The target was the response regulator receiver protein from Thermobaculum terrenum.

Target sequence: MTWSKAGSPRYHNILIVEDEAPFRKILARNLSKHGLRVLEADTVAAALRTIESENPDLLLLDIHLPDDTGWELLRVLQRRGVEIPTIVVTAVRVPEARRREFQPLAMLIKPFPLDALLHHILGEEVSNG

Starting minibinder sequence: MSEDEEFVENLRAFLASKGGLKQLEENPKYFNIDEEDLEILRKYKDEEVEEILKKLEEIKKKQ

Predicted complex (target, then binder):
């Protein structure tokens, strides 16, 4: 049986990279309720280890992390030839140079509506009642 | 700690953090707080949780 029909998620294994545990845990809970596998990391170093061991198919990446910026995480992945679609989450607007350098799937400014995030992860919204 | 207790504690911590309540008030869709979540909160007899529930119900009512 195929997952390519309406209602099937485009991505299945999401890694949330976010250092504020209350927000990260609530967000992870919300995504899990939609049937997604959710992995969590609170630093760049932890995220790199999790990517290597668990091979997530999407990153939900906060730029402000305690050990380095989320940009450095993406730069390391580029140097390693690892391509993982990424949704950047940030409290501040992102310079155009960063957008062009990393070409994320989307950039969401905190606080963002959860439906906007789900749209990128699940793809098509169920349109009837 | 149960998953329900973890949810309540994380929600409490987020709303107590700097700007957390304001973010949710200004952006009510920031968390997907559904009726199941509200029922979890209703089980708690903590004054702080009751205040959180009241605020969430007000926010949800305005949507």
């Amino acid at each position: 049986m195929t997952w390519s029909k309406a209602g099937s998620p485009r991505y299945h294994n999401i890694l949330i990279v976010e250092d504020e545990a209350p927000f990260r845990k609530i967000l992870a809970r919300n995504l899990s309720k939609h049937g997604l596998r959710v992995l969590e990391a609170d630093t760049v170093a932890a995220a790199l280890r999790t990517i290597e061991s668990e091979n997530p198919d999407l990153l939900l990446l906060d730029i402000h992390l305690p050990d380095d910026t989320g940009w450095e995480l993406l730069r390391v992945l580029q140097r390693r030839g690892v391509e993982i679609p990424t949704i950047v989450v940030t409290a501040v607007r992102v310079p155009e140079a960063r957008r062009r350098e990393f070409q994320p799937l989307a950039m969401l400014i905190k606080p963002f509506p959860l439906d906007a995030l789900l749209h990128h992860i699940l793809g098509e919204e169920v349109s009837n009642g | 700690m149960s998953e329900d207790e973890e949810f309540v504690e994380n929600l409490r911590a987020f709303l107590a953090s700097k700007g957390g309540l304001k973010q949710l008030e200004e952006n009510p869709k920031y968390f997907n707080i559904d009726e199941e979540d509200l029922e979890i909160l209703r089980k708690y007899k903590d004054e702080e949780v009751e205040e959180i529930l009241k605020k969430l119900e007000e926010i949800k009512k305005k949507q």

Every structure and binding outcome described here was predicted by computation rather than measured.

## Mutant 1: Q23M

The substitution Q23M, in the binder's second helix, was predicted to be beneficial relative to the starting design. The glutamine had rested against P111, in a loop of the target, and the methionine kept that contact. A proline ring offers a nonpolar surface and no hydrogen-bond donor, so a hydrophobic thioether was probably a better partner than a polar amide. This mutant became the best design so far.

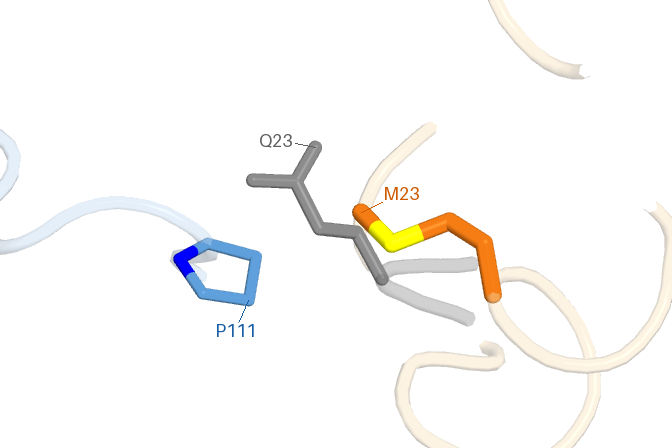
Q23M beside target P111, with the old side chain in gray, the new one in orange and target residues in blue. Throughout, dashed lines are the polar contacts of just the one model drawn; the discussion ignores those that don't recur across predictions.

## Mutant 2: F7Q

With F7Q, in the binder's first helix, predicted binding was sharply reduced. The phenylalanine had lain against target R29, whereas the mutant could not be placed on the target with confidence. An aromatic ring can cover both the aliphatic stem and the flat guanidinium group of an arginine, and glutamine presumably could not replace that broad surface. F7 was retained.

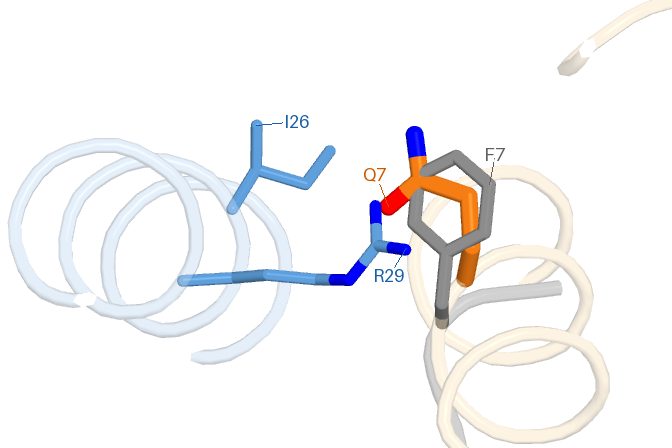
F7Q with target I26 and R29.

## Mutant 3: F14W, M23L and N32E

When F14W, M23L and N32E were introduced together, the modelled interface improved. In the binder's first helix, F14 had contacted target F23, and the larger tryptophan reached target P22 as well. In the second helix, leucine only grazed target P111, where methionine had made firmer contact. At binder loop position 32, asparagine had leaned on target L114. Glutamate preserved this contact, formed a backbone hydrogen bond with target N30, and both packed against and hydrogen-bonded to target H34.

The added hydrogen bonds offered a plausible explanation, but this mutant could not separate the contributions of its substitutions. All three were carried forward in the new best design so far.

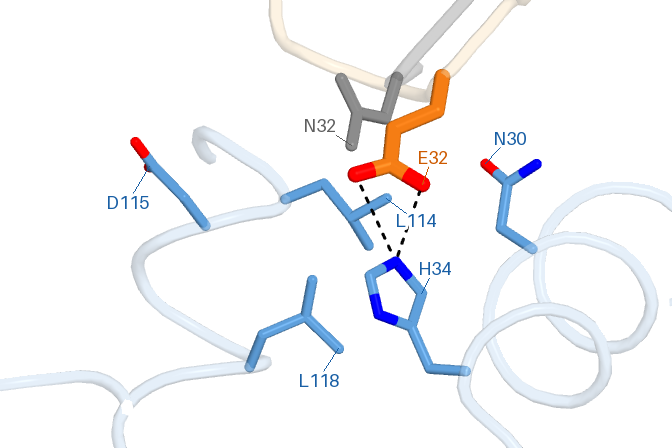
N32E with target N30, H34, L114, D115 and L118.

## Mutant 4: E6A

E6A, in the binder's first helix, was expected to reduce affinity compared with the best design so far. The glutamate had only brushed target K25, and alanine made no persistent contact with the target. Opposite charges attract even without close packing, so the loss of a negative charge near the lysine may have been responsible. The substitution was dropped.

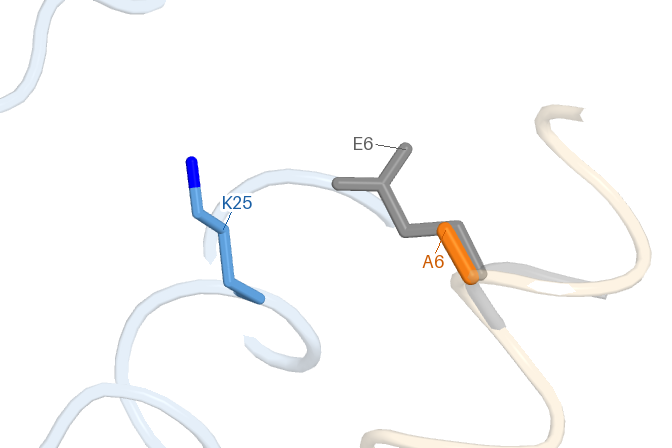
E6A with target K25.

## Mutant 5: K18Q, Y30A and D37E

The combination of K18Q, Y30A and D37E was predicted to be strongly deleterious. Binder K18, in a loop, had formed a salt bridge with target E20, but the neutral glutamine found no lasting partner. Binder Y30, also in a loop, had nestled against target F23, P111 and F112, while alanine barely reached target F112 and L114. In the third helix, D37E kept the salt bridges to target R29 and K33 and added packing against R29. Elsewhere, binder E32 stopped packing against target H34, and binder E36 lost its salt bridge to target K33.

Removing the tyrosine ring from a hydrophobic patch was a likely cost, although no single substitution could be blamed. None was kept.

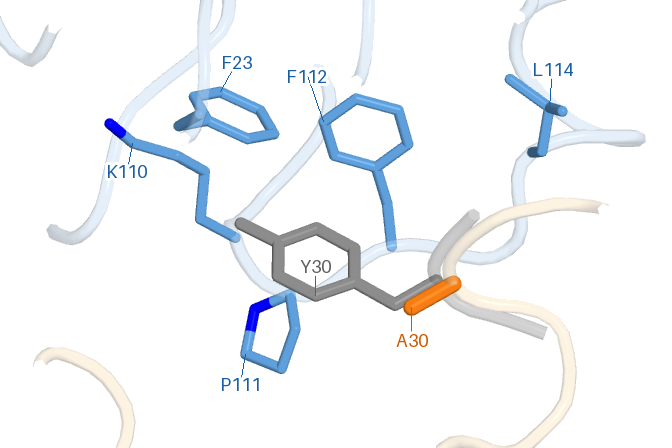
Y30A with target F23, K110, P111, F112 and L114.

## Mutant 6: F31W

The modelled interface deteriorated markedly with the binder loop substitution F31W. Both rings lay against target I26, but in the mutant the neighbouring binder residue E32 no longer packed against target H34. The bulkier indole may have fitted poorly in a space suited to phenylalanine and disturbed the loop. F31 stayed in place.

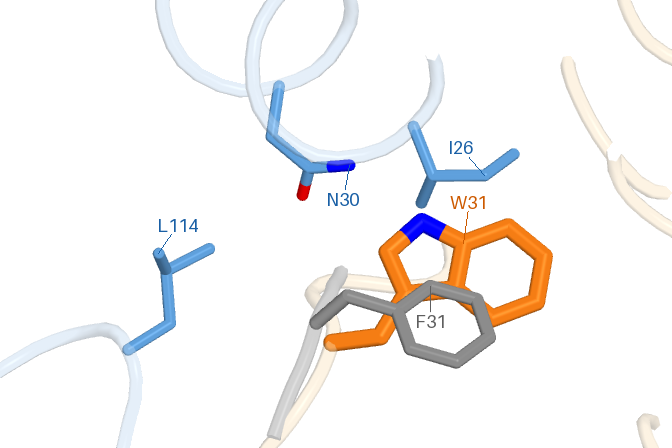
F31W with target I26, N30 and L114.

## Mutant 7: I40T

Predicted binding was reduced by I40T, in the binder's third helix. Isoleucine had made only glancing contact with target R29, and threonine made no stable contact. So small a change at the interface did not readily explain the result. Threonine is smaller and more polar, and it may have given less support to the binder's own packing. The isoleucine was kept.

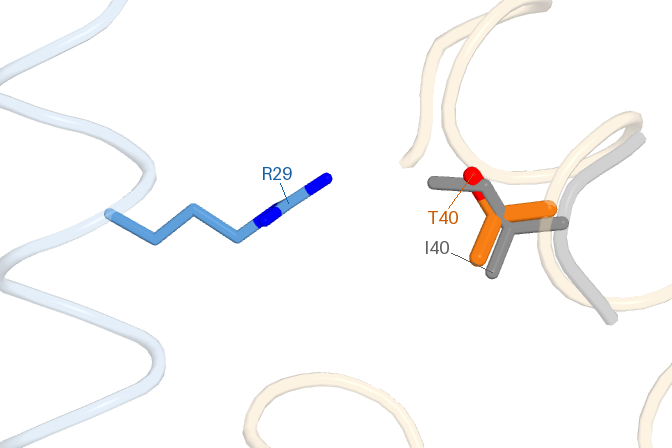
I40T with target R29.

## Mutant 8: E6D

E6D was predicted to be neutral. The shorter aspartate gave up the faint contact that binder E6 had made with target K25, just as alanine had, but it preserved the negative charge. The contrast with E6A suggested that charge mattered more here than direct contact. The best design so far kept its glutamate.

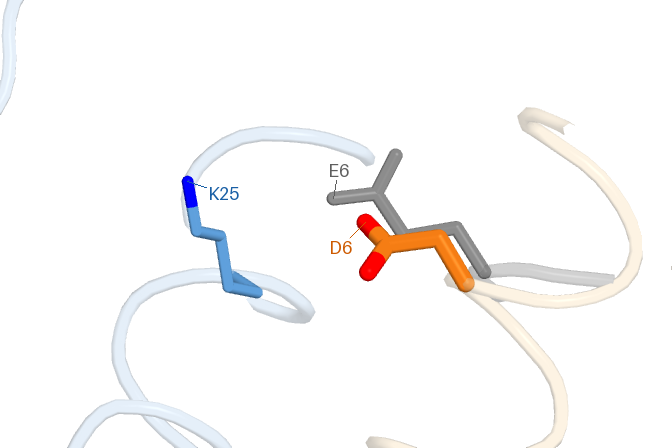
E6D with target K25.

## Mutant 9: E6Y

Placing tyrosine at the same binder position, E6Y, was expected to reduce affinity greatly. The light contact with target K25 gave way to a model with no reliable binding arrangement. Like alanine, tyrosine removed the charge, and its bulk may have imposed a further penalty, although the uncertain structure could not confirm this. It was not carried forward.

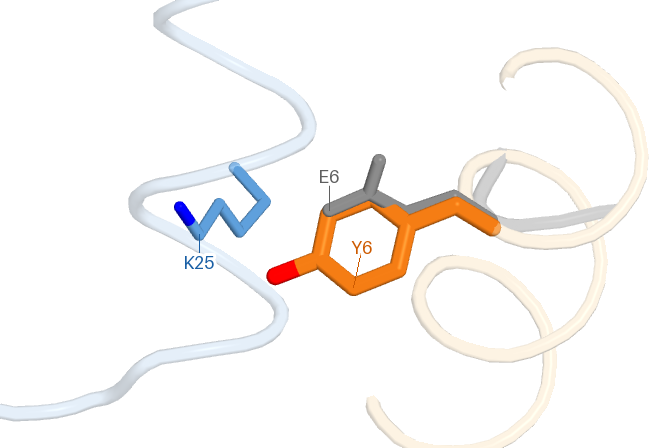
E6Y with target K25, with the mutant laid onto the earlier design's pose.

## Mutant 10: Y30H

The binder loop substitution Y30H was predicted to be deleterious. Histidine maintained the tyrosine's contacts with target F23, P111 and F112, and even added a hydrogen bond to the backbone of F112. The contacts alone therefore did not account for the outcome. One interpretation was that the smaller, more polar ring covered this hydrophobic patch less well, at a cost the hydrogen bond did not repay. Y30 was retained.

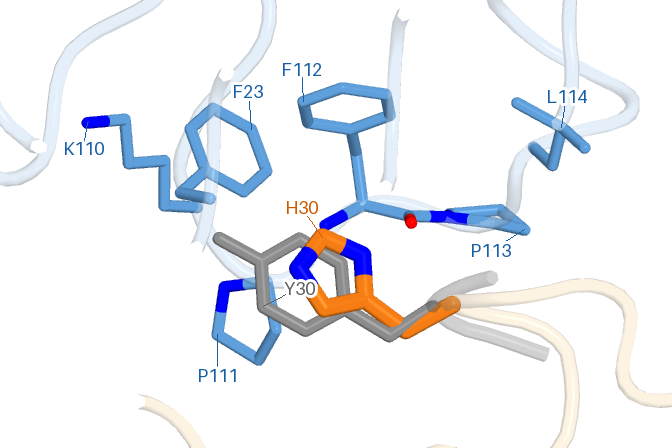
Y30H with target F23, K110, P111, F112, P113 and L114.

## Mutant 11: E3N, E6L and K18R

For the mutant carrying E3N, E6L and K18R, predicted binding was much reduced. Binder E3 and E6, in the first helix, had lightly touched target R29 and K25, respectively, and binder K18 had paired with target E20. The mutant had no dependable pose from which to read new contacts. Arginine conserved the positive charge at position 18, but the other substitutions removed negative charges facing basic target residues. That loss was consistent with the earlier results at position 6, though its effect was not isolated. All three substitutions were discarded.

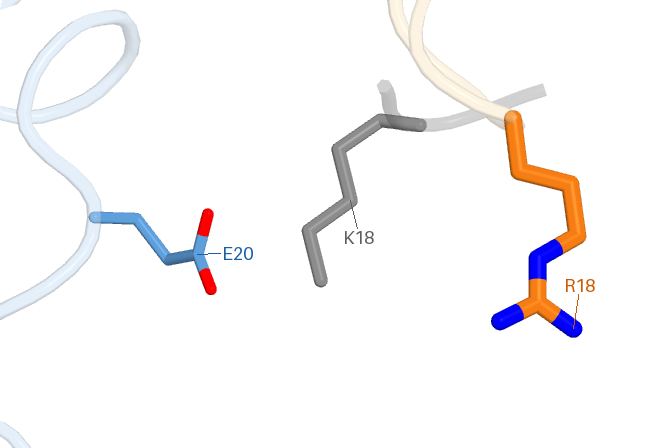
K18R with target E20.

## Mutant 12: F31R

F31R was predicted to be highly deleterious. Binder F31 had packed against target I26, and with arginine in its place the docking became uncertain. A flexible, charged side chain would be a poor match for the hydrocarbon surface of an isoleucine. Together with F31W, this suggested that the site favored both the nonpolar character and the size of phenylalanine, which was kept.

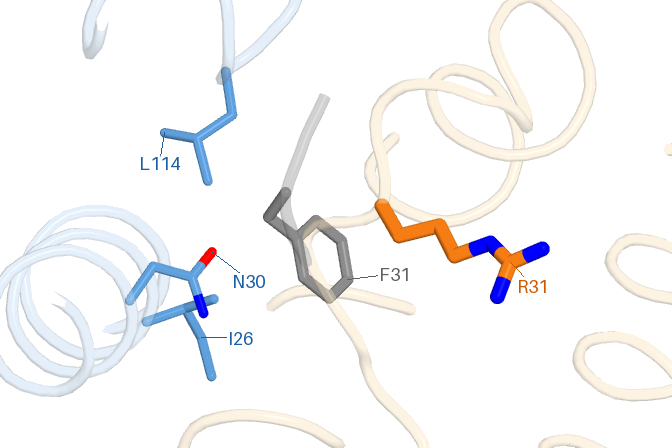
F31R with target I26, N30 and L114, with the mutant laid onto the earlier design's pose.

## Mutant 13: E6W, N10V and Y30W

Together, E6W, N10V and Y30W were expected to reduce affinity substantially. Binder E6 had skimmed target K25, binder N10 in the first helix had fitted against target P22, K25 and I26, and binder Y30 had covered target F23, P111 and F112. No trustworthy complex emerged for the mutant. E6W resembled E6Y in exchanging charge for aromatic bulk, but the simultaneous changes prevented any separate verdict on the substitutions. The best design so far was unchanged.

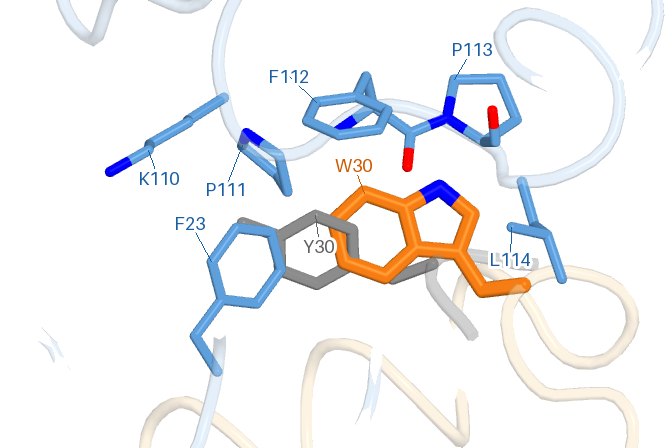
Y30W with target F23, K110, P111, F112, P113 and L114.

## Mutant 14: Y30R

With Y30R, the modelled interface deteriorated severely. Whereas the binder's tyrosine had sat against target F23, P111 and F112, the arginine mutant had no convincing bound position. As with histidine, greater polarity seemed unsuited to these nonpolar rings, and burying a full charge would probably be costlier still. The substitution was rejected.

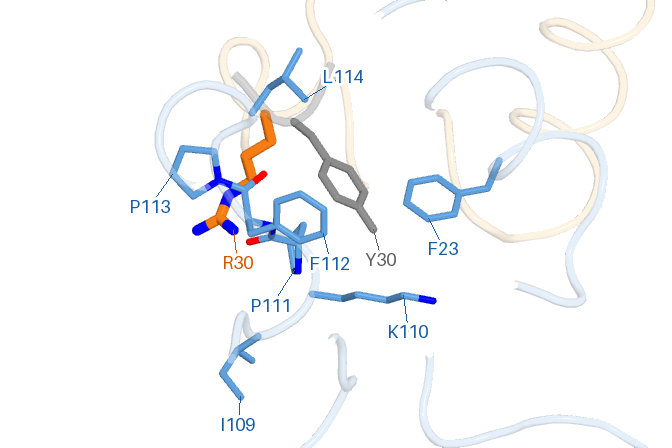
Y30R with target F23, I109, K110, P111, F112, P113 and L114, with the mutant laid onto the earlier design's pose.

## Mutant 15: W14F

W14F, which restored the starting residue in the binder's first helix, was expected to enhance affinity. Tryptophan had packed against target P22 and F23, whereas phenylalanine only lightly touched these residues and target I26. Elsewhere on the helix, binder E6 gained a salt bridge with target K25. The smaller ring may have allowed the helix to settle into a more favorable position.

This result also implied that the gain in mutant 3 had come from M23L, N32E or both, rather than from F14W. The mutant became the best design so far.

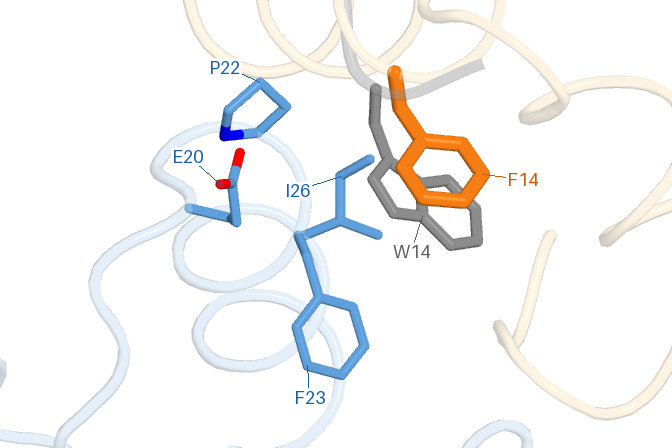
W14F with target E20, P22, F23 and I26.

## Mutant 16: Y30W

Introduced alone into the best design so far, Y30W reduced predicted binding. The binder's tryptophan still contacted target F23 and P111, but it lost the tyrosine's packing against target F112. Considered alongside histidine and arginine, it suggested that this site needed a largely nonpolar ring of a particular shape, and that extra bulk was no advantage. Tyrosine was kept.

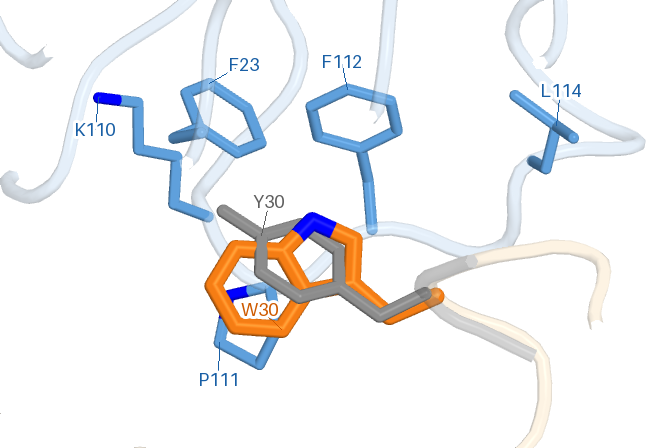
Y30W with target F23, K110, P111, F112 and L114.

## The resulting design

The best design overall was mutant 15: MSEDEEFVENLRAFLASKGGLKLLEENPKYFEIDEEDLEILRKYKDEEVEEILKKLEEIKKKQ

It differed from the starting binder only by Q23L and N32E. Its predicted binding was greatly improved over the start, and its interface was modelled with confidence.

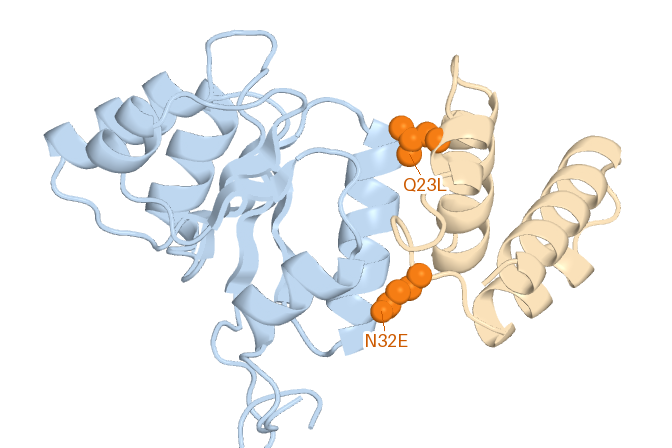
The whole final complex, with the target in pale blue, the binder in pale orange and the side chains that differ from the start as orange spheres.

## What the predictions favored

The predictions favored closely fitting aromatic residues on the binder: F7 against target R29, Y30 against target F23, P111 and F112, and F31 against target F23 and I26. Phenylalanine was also preferred to tryptophan at binder position 14. Binder N10, L11 and A13 together covered target P22, K25 and I26, while binder N27 and K29 met target P111 and P113, with a backbone hydrogen bond from K29 to target L114. These supporting residues were not tested individually.

A hydrophobic side chain suited binder position 23, opposite target P111, although leucine was never compared with methionine in isolation. Binder E32, likewise not tested alone, contacted target N30, H34 and L114, despite lying near the like charge of target D115. Acidic binder residues complemented the target's basic side chains: E6 paired with K25, D34 and E36 with K33, and D37 with R29 and K33.

The predictions disfavored polar or charged replacements for the aromatic residues at binder positions 7, 30 and 31, tryptophan at positions 14, 30 and 31, threonine in place of I40, and loss of the negative charge at position 6.